Designing a minibinder against RNA polymerase subunit sigma-70

A helical protein surface that mixes hydrocarbon, aromatic and charged side chains poses a chemical problem: a partner must bury the oily groups without leaving polar ones cut off from both water and hydrogen bonds. Here the surface belongs to RNA polymerase subunit sigma-70 from Planctomycetota, and the partner is a three-helix minibinder. Nothing is measured in a laboratory; every structure and outcome is a computed prediction.

The target sequence is: MNESETKHVSEKVSDSELLQRYRRGDEQAFREIVSRYKNPLYAFLRRFVNHEDAVEDVFQETFLQLYVSQDSFDTSRPLRPWLFTIAANKAKDALRKMQRQSSMGMGAMADAGDFSVDEVVNILTSYETTPDDEVSAEETARRVRQVVTEMPDNLRGILVLAYFEQFSYKHMAEILSIPIGTVKSRLHTAVVHFMKKWKAANSGAE

The starting binder is: SKEERKFLFKKLKKYVEIVYVSDDDELQSEAFREAFDTIIALLPEGVSADEVIKAYKKDVKEGEEKAQ

Folding the sequences together gives this model.
Amino acid sequence: MNESETKHVSEKVSDSELLQRYRRGDEQAFREIVSRYKNPLYAFLRRFVNHEDAVEDVFQETFLQLYVSQDSFDTSRPLRPWLFTIAANKAKDALRKMQRQSSMGMGAMADAGDFSVDEVVNILTSYETTPDDEVSAEETARRVRQVVTEMPDNLRGILVLAYFEQFSYKHMAEILSIPIGTVKSRLHTAVVHFMKKWKAANSGAE
Amino acid sequence: SKEERKFLFKKLKKYVEIVYVSDDDELQSEAFREAFDTIIALLPEGVSADEVIKAYKKDVKEGEEKAQ
């Protein structure tokens, strides 16, 4: 009944189908991929690069790389982790150009111990707080954003992928080019770092 | 309240344990998000993590509009 009428683009078309349509000459299929991913990629890059001029350049370079590399992409694999891998690599290049020593912050990985519920709980119980001021969700979101922005690049990056972009541990390992065991330890370190920064920025205990 | 903090600590321990023990990538990812939400709710301000995430995503959308 509806075969020729379903020619117009559907929001539910898979990435694999869109790429295959593009390879067959349907230019609008590539624009649909861009439309699908532009907002999530931009949000990721803003958090990851933390520099507005560089974000726009990296954003455009990411889609350019997709355009030139898509023909070699295996469409049986998920596009989203691959696209974020391209974005993360371009972002790391941009950060190196802006920061002379950005890669030196990986020492926490070498010193990471086993993840411990007790360590997280101990940090949280060290807060001495009495509810005496009303705080809006907007103010709390601003404070979360500020703390995340101030985190070391590698810890910020994995926290953003895990929490805001909701990647699996396996995909985070691919995106960041790290072992999956490192994903677990780096997330632990990122959470601990976030809590300590939060305490310093918002607690009167400083 | 003190009772609410005790409940949230119990909830946090549950989710962190799932993150540590599970072999299921999707379950680990969900448990991590729940653990981090619980941590945010335990921080001094008392605002729910759901409200914080919604406000954070709203700020990102507004920033994207200005970047156009």
């Amino acid at each position: 009944m509806n075969e020729s009428e379903t020619k117009h683009v559907s929001e539910k078309v898979s990435d694999s189908e869109l790429l295959q349509r593009y390879r067959r000459g349907d230019e609008q299929a590539f624009r649909e991929i861009v439309s699908r991913y532009k907002n999530p990629l931009y949000a990721f890059l803003r958090r990851f690069v933390n520099h507005e001029d560089a974000v726009e350049d990296v954003f455009q370079e990411t889609f350019l790389q997709l355009y030139v590399s898509q023909d070699s992409f295996d469409t049986s694999r998920p596009l989203r982790p691959w696209l974020f891998t391209i974005a993360a690599n371009k972002a790391k290049d941009a950060l190196r150009k802006m920061q002379r020593q950005s890669s030196m912050g990986m020492g926490a990985m070498a010193d990471a111990g086993d993840f411990s519920v007790d360590e997280v709980v101990n940090i949280l119980t060290s807060y001495e707080t009495t509810p005496d001021d009303e705080v809006s969700a907007e103010e709390t979101a601003r404070r979360v954003r500020q703390v995340v922005t101030e985190m070391p690049d590698n810890l910020r990056g994995i926290l953003v992928l895990a929490y805001f972009e909701q990647f699996s541990y396996k995909h985070m390992a691919e995106i960041l080019s790290i072992p999956i065991g490192t994903v677990k330890s780096r997330l632990h370190t990122a959470v601990v770092h976030f809590m300590k920064k939060w305490k310093a920025a918002n607690s009167g205990a400083e | 309240s003190k009772e609410e903090r005790k409940f949230l600590f119990k909830k946090l321990k549950k989710y962190v344990e799932i993150v540590y023990v599970s072999d299921d990538d999707e379950l680990q990812s969900e448990a991590f998000r729940e653990a981090f939400d619980t941590i945010i709710a335990l921080l001094p301000e008392g605002v729910s993590a759901d409200e914080v995430i919604k406000a954070y995503k709203k700020d990102v959308k507004e920033g994207e509009e200005k970047a156009q």

The binder has 68 residues, so all residues numbered above 100 belong to the target. Each variant is built from and compared with the parent, the best design so far.

If the binder carried S29G/F32P/I39L/A49P, would its predicted binding get stronger? No, it would weaken greatly. In the parent, Phe32 on helix 2 nestles among target Leu159, Ala162, Leu187 and Val191. The variant has no reliable placement. Losing that ring and putting prolines into two helices are both plausible causes.

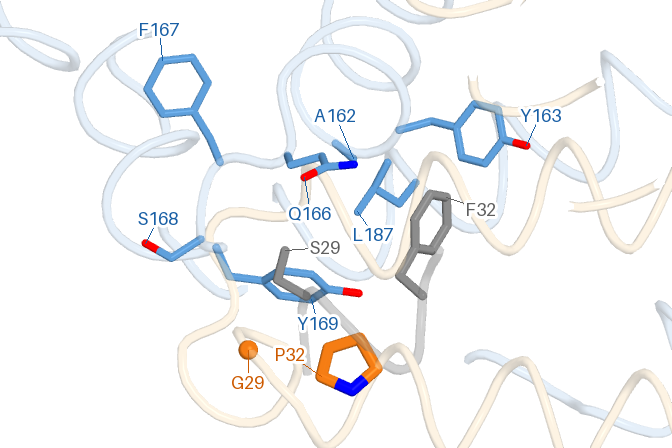
F32P and S29G, laid onto the parent's pose near target Ala162, Tyr169 and Leu187, with old side chains gray, new ones orange and target residues blue. Each close-up shows one of several predicted models, with close polar atoms joined by dashes; only those that persist from model to model count as bonds in the text.

Would one anticipate Q28Y/L43D/P44I/D59Q to bind less well than the parent? No, comparable binding is predicted, in a different pose. On helix 2, Asp43 gives up leucine's contact with target Tyr127 but hydrogen-bonds to Trp198, while Tyr28 still meets Tyr169. Position 44 loses its contacts, and position 59 its salt bridge to Arg145. Gains may offset losses; the parent stays.

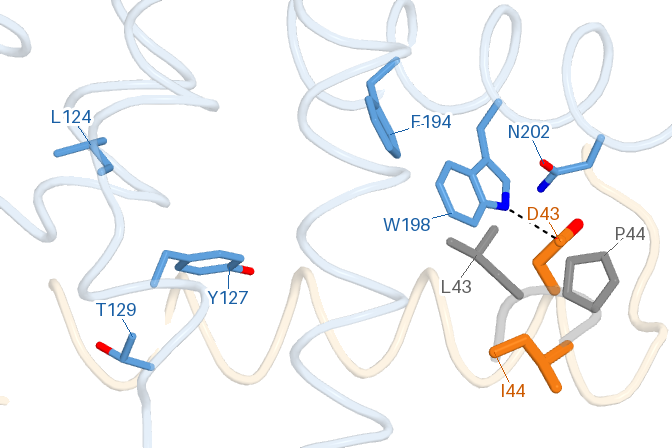
L43D and P44I near target Tyr127, Thr129 and Trp198.

If R33E/G63Q were adopted, would it be worth keeping? No, predicted binding declines sharply. Arg33 on helix 2 lies against target Tyr163 and Gln166, whereas Gly63 only grazes the target. The variant cannot be placed with confidence, perhaps because a shorter, negative side chain cannot do arginine's job.

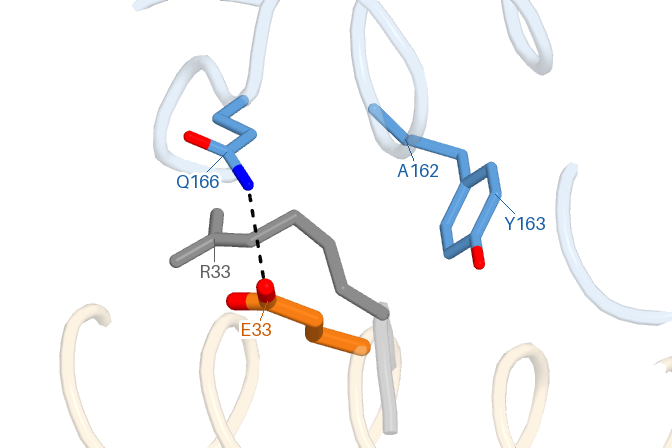
R33E near target Ala162, Tyr163 and Gln166.

What consequence does L27E/P44D have for binding? Predicted binding becomes much stronger, and this variant becomes the parent. Pro44, late in helix 2, rests on target Tyr127 and Thr129; Asp44 instead hydrogen-bonds to Thr140. The binder shifts, losing contacts with Leu124 while bringing Ile40 onto Val144 and Phe194, and Ala49 onto Lys199. This new seating may explain the gain, and Glu27 could contribute despite making no lasting contact.

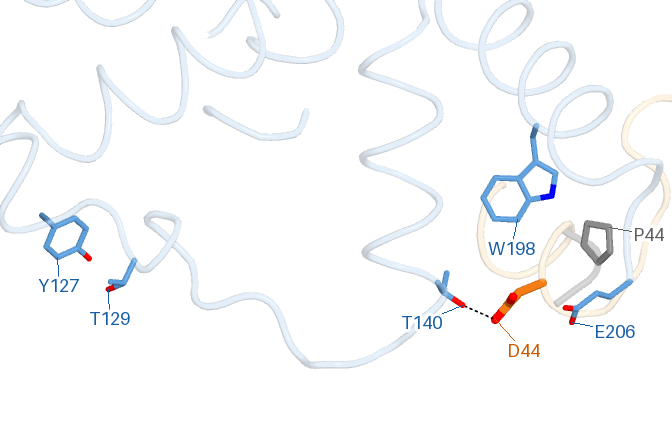
P44D near target Tyr127, Thr129 and Thr140.

If the binder carried E4K/D44A/K58R/G63A, would it bind more strongly? No, modelled binding stays about the same, and the parent is kept. Ala44 loses the hydrogen bond to target Thr140, and the other three positions stay off the interface. That bond seems dispensable.

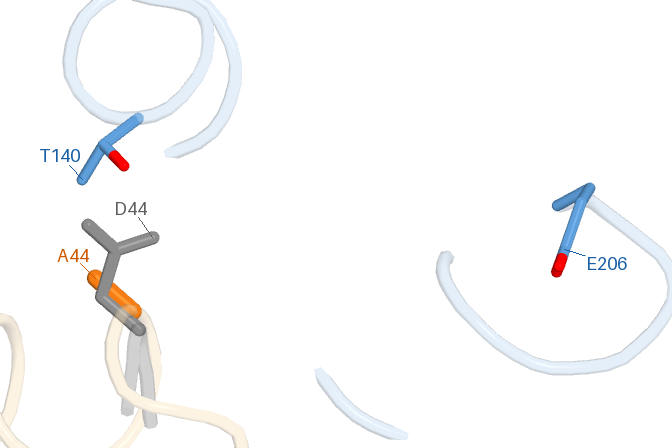
D44A near target Thr140 and Glu206.

Would one expect F36L/D44T/E45L/V52R to bind less well than the parent? Yes, far weaker binding is predicted. Phe36 on helix 2 spans target Leu159, Tyr163, Val191 and Phe194, but leucine reaches only Tyr163. On helix 3, Arg52 loses valine's contact with Met195. The Thr140 bond also goes and the pose shifts, but lost hydrophobic packing is the likeliest cost.

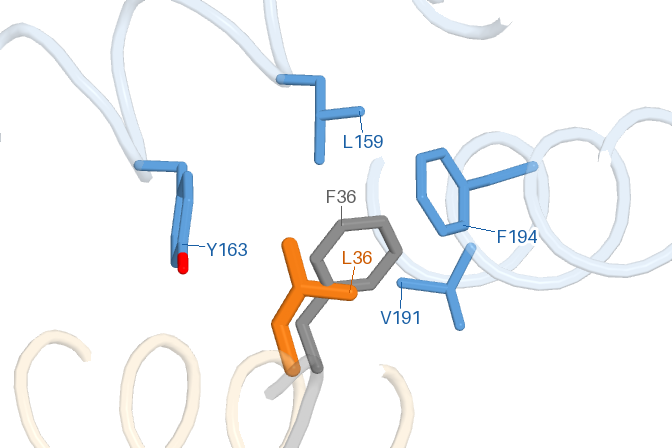
F36L among target Leu159, Tyr163, Val191 and Phe194.

Would Q28A/D44A be worth keeping? Not especially; computed binding barely changes. Gln28 only brushes target Tyr169, while alanine settles against it, and the backbone of binder Val19 gains a hydrogen bond to Lys184. The Thr140 bond is lost again, and the parent stays.

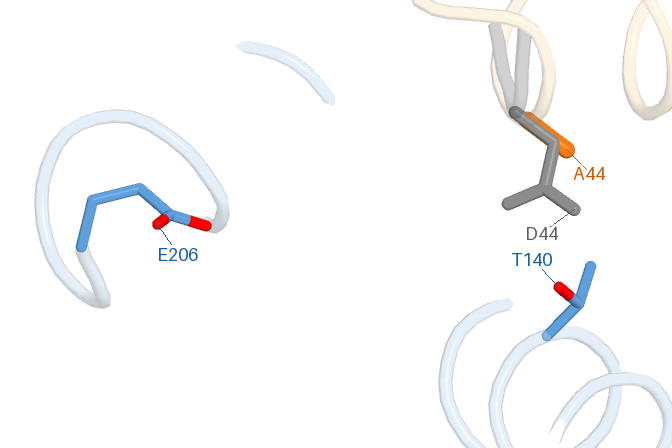
D44A beside target Thr140 and Glu206.

What does Q28E/F36Y/L43H/G46N do to binding? Predicted binding becomes much weaker, with no trustworthy pose. Tyr36 adds a hydroxyl where phenylalanine fills a largely nonpolar pocket, and His43 replaces a leucine lying on target Trp198. Burying polar groups may be costly, but the four mutations cannot be separated.

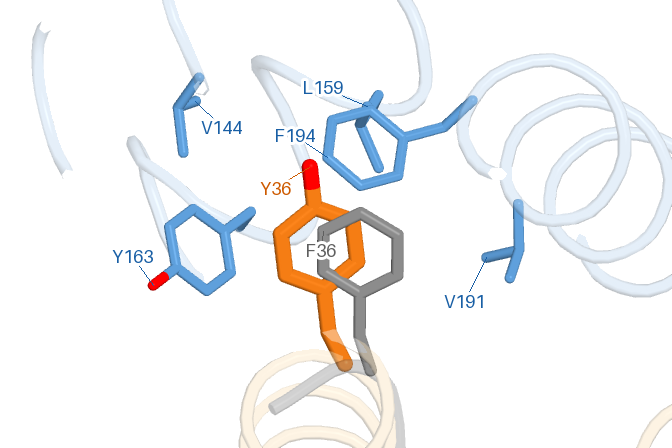
F36Y among target Val144, Leu159, Tyr163, Val191 and Phe194.

If the binder carried S29G/E34L/D44S/V52I, would binding strengthen? No, it is predicted to stay about the same, so the parent remains. Gly29 loses serine's hydrogen bond to the target Tyr169 backbone, Ser44 scarcely reaches Thr140, and Leu34 stays off the interface. Ile52 keeps valine's contact with Met195, suggesting that either branched side chain suits it.

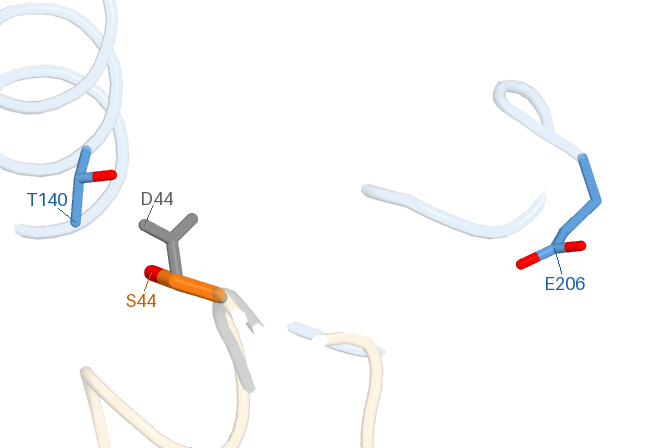
D44S near target Thr140 and Glu206.

Would one anticipate E4L/Q28A/D44A/K58R to bind less well than the parent? No, better binding is predicted, and all four mutations carry forward. Ala28 and Asp25 pack against target Tyr169, Ser29 meets Ser168, and the Val19 backbone bonds to Lys184, while the Thr140 bond goes. Yet Q28A/D44A alone makes little difference, and neither Leu4 nor Arg58 steadily touches the target, so the contacts leave the gain largely unexplained.

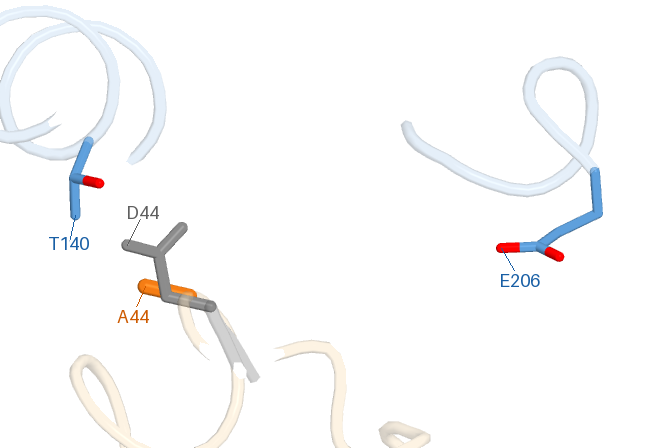
D44A with target Thr140 and Glu206.

If D25L/F32V/D37R/V60T were adopted, would it be worth keeping? No, predicted binding declines. Leu25 cannot make aspartate's hydrogen bonds to target Ser168 and the backbone of Tyr169 and Lys170. Val32 loses the ring's reach to Leu159, Ala162 and Val191, and Arg37 loses a hydrogen bond to Tyr163. A new bond from Thr60 to His188 apparently does not compensate.

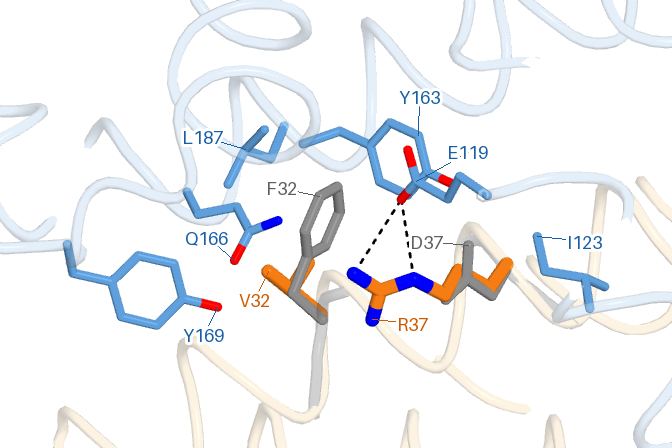
F32V and D37R near target Tyr163, Tyr169 and Leu187, with the parent laid onto the new pose.

What consequence does Y20T/F32V/F36V/A49Q have? Modelled binding becomes weaker. Both valines are hydrophobic, but neither reaches target Leu159 or Val191 as the phenylalanines do. Thr20 gains hydrogen bonds to Lys184 and His188, and Gln49 to the backbone of Met195 and Lys196, yet these seem a poor exchange for a filled pocket.

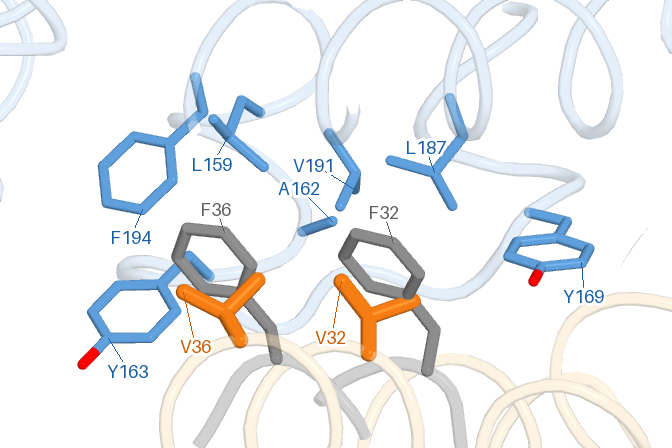
F32V and F36V among target Leu159, Tyr163, Leu187, Val191 and Phe194.

If the binder carried R33K/V60A, would it bind more strongly? No, it is predicted to weaken instead. Lys33 keeps the charge and the packing against target Tyr163 and Gln166, but loses arginine's hydrogen bond to the Ala162 backbone. Ala60 on helix 3 largely withdraws from His188, and Asp25 loses hydrogen bonds too. Either mutation could be responsible.

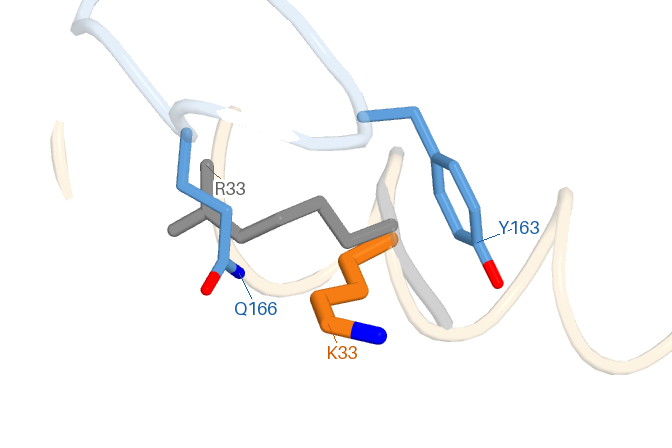
R33K near target Tyr163 and Gln166, with the parent laid onto the new pose.

Would one expect E26L/F32N to bind less well than the parent? Yes, weaker binding is predicted. Position 26 stays at the fringe of the interface, while Asn32 retains only target Leu187 among phenylalanine's partners. A small polar amide probably fits this oily pocket poorly.

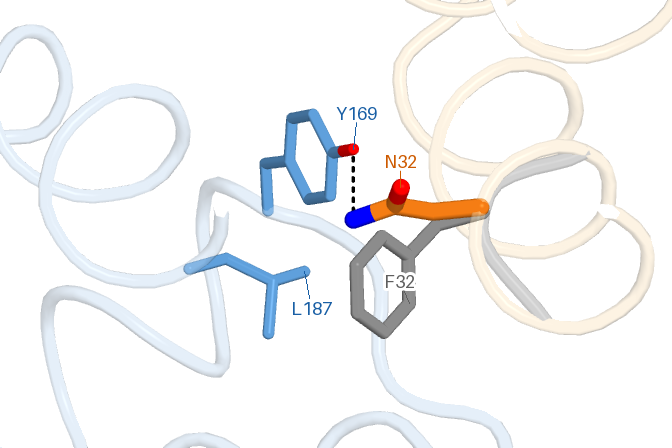
F32N near target Tyr169 and Leu187, with the parent laid onto the new pose.

Would V19I/T38V be worth keeping? Yes, predicted binding improves, and this variant becomes the parent. Ile19 on helix 1 keeps valine's packing against target Tyr169 and its backbone bond to Lys184, and position 38 remains off the interface. The pose shifts, bringing binder Leu43 onto Phe194. Better nonpolar packing may be the reason, though neither mutation is tested alone.

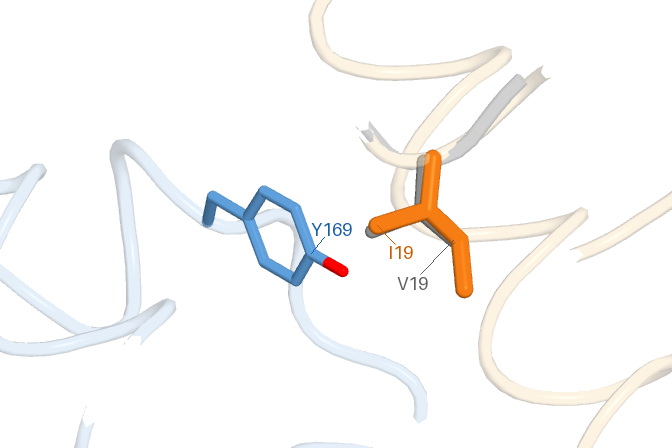
V19I beside target Tyr169.

What does F32N/A49L do to binding? Predicted binding becomes much weaker. Asn32 only skims the pocket that phenylalanine fills. Leu49 adds target Met195 to its contact with Lys199, but the pose shifts, parting Ile19 from Tyr169 and Leu43 from Phe194. The missing ring is again a likely cause; the steeper fall than with E26L/F32N may reflect the accompanying mutation or the different parent.

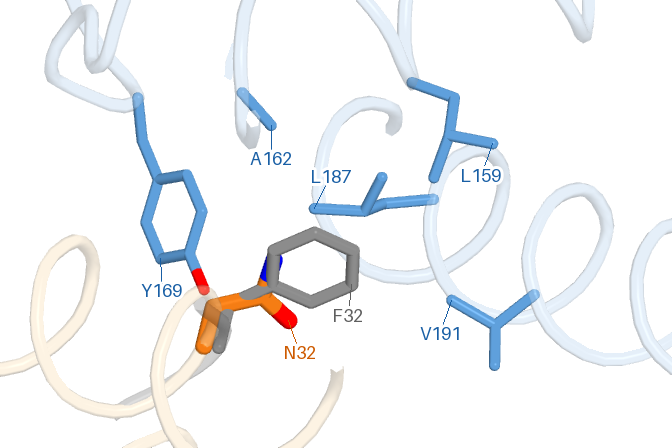
F32N among target Leu159, Ala162, Tyr169, Leu187 and Val191.

The best design carries E4L/V19I/L27E/Q28A/T38V/P44A/K58R relative to the start. It is predicted to bind far better, with a confidently modelled interface.

Its sequence is: SKELRKFLFKKLKKYVEIIYVSDDDEEASEAFREAFDVIIALLAEGVSADEVIKAYKRDVKEGEEKAQ

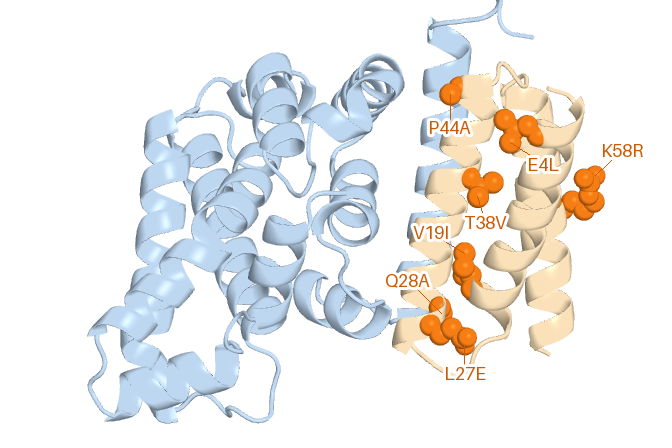
The final complex, with the target pale blue, the binder pale orange and side chains that differ from the start as orange spheres.

The predictions favor a binder whose helix 2 places phenylalanines at 32 and 36 against the target's hydrophobic patch around Leu159 and Val191. Aliphatic side chains at 39, 40, 43, 52 and 53 extend that cover over Val144, Phe194, Met195 and Trp198, while Tyr56 and Val60 meet His188. Target Tyr169 accommodates a branched hydrocarbon at 19 and alanine at 28. Around this core, the favored design has hydrogen bonds from Asp25 to Ser168, Arg33 to the target backbone and Asp37 to Tyr163, plus a salt bridge from Asp50 to Lys199. Position 44 accepts aspartate, alanine or serine.

The predictions argue against smaller or more polar residues at 32 and 36, replacing Arg33, and adding prolines to the helices. Every variant with such a change fares worse, although each also carries other mutations.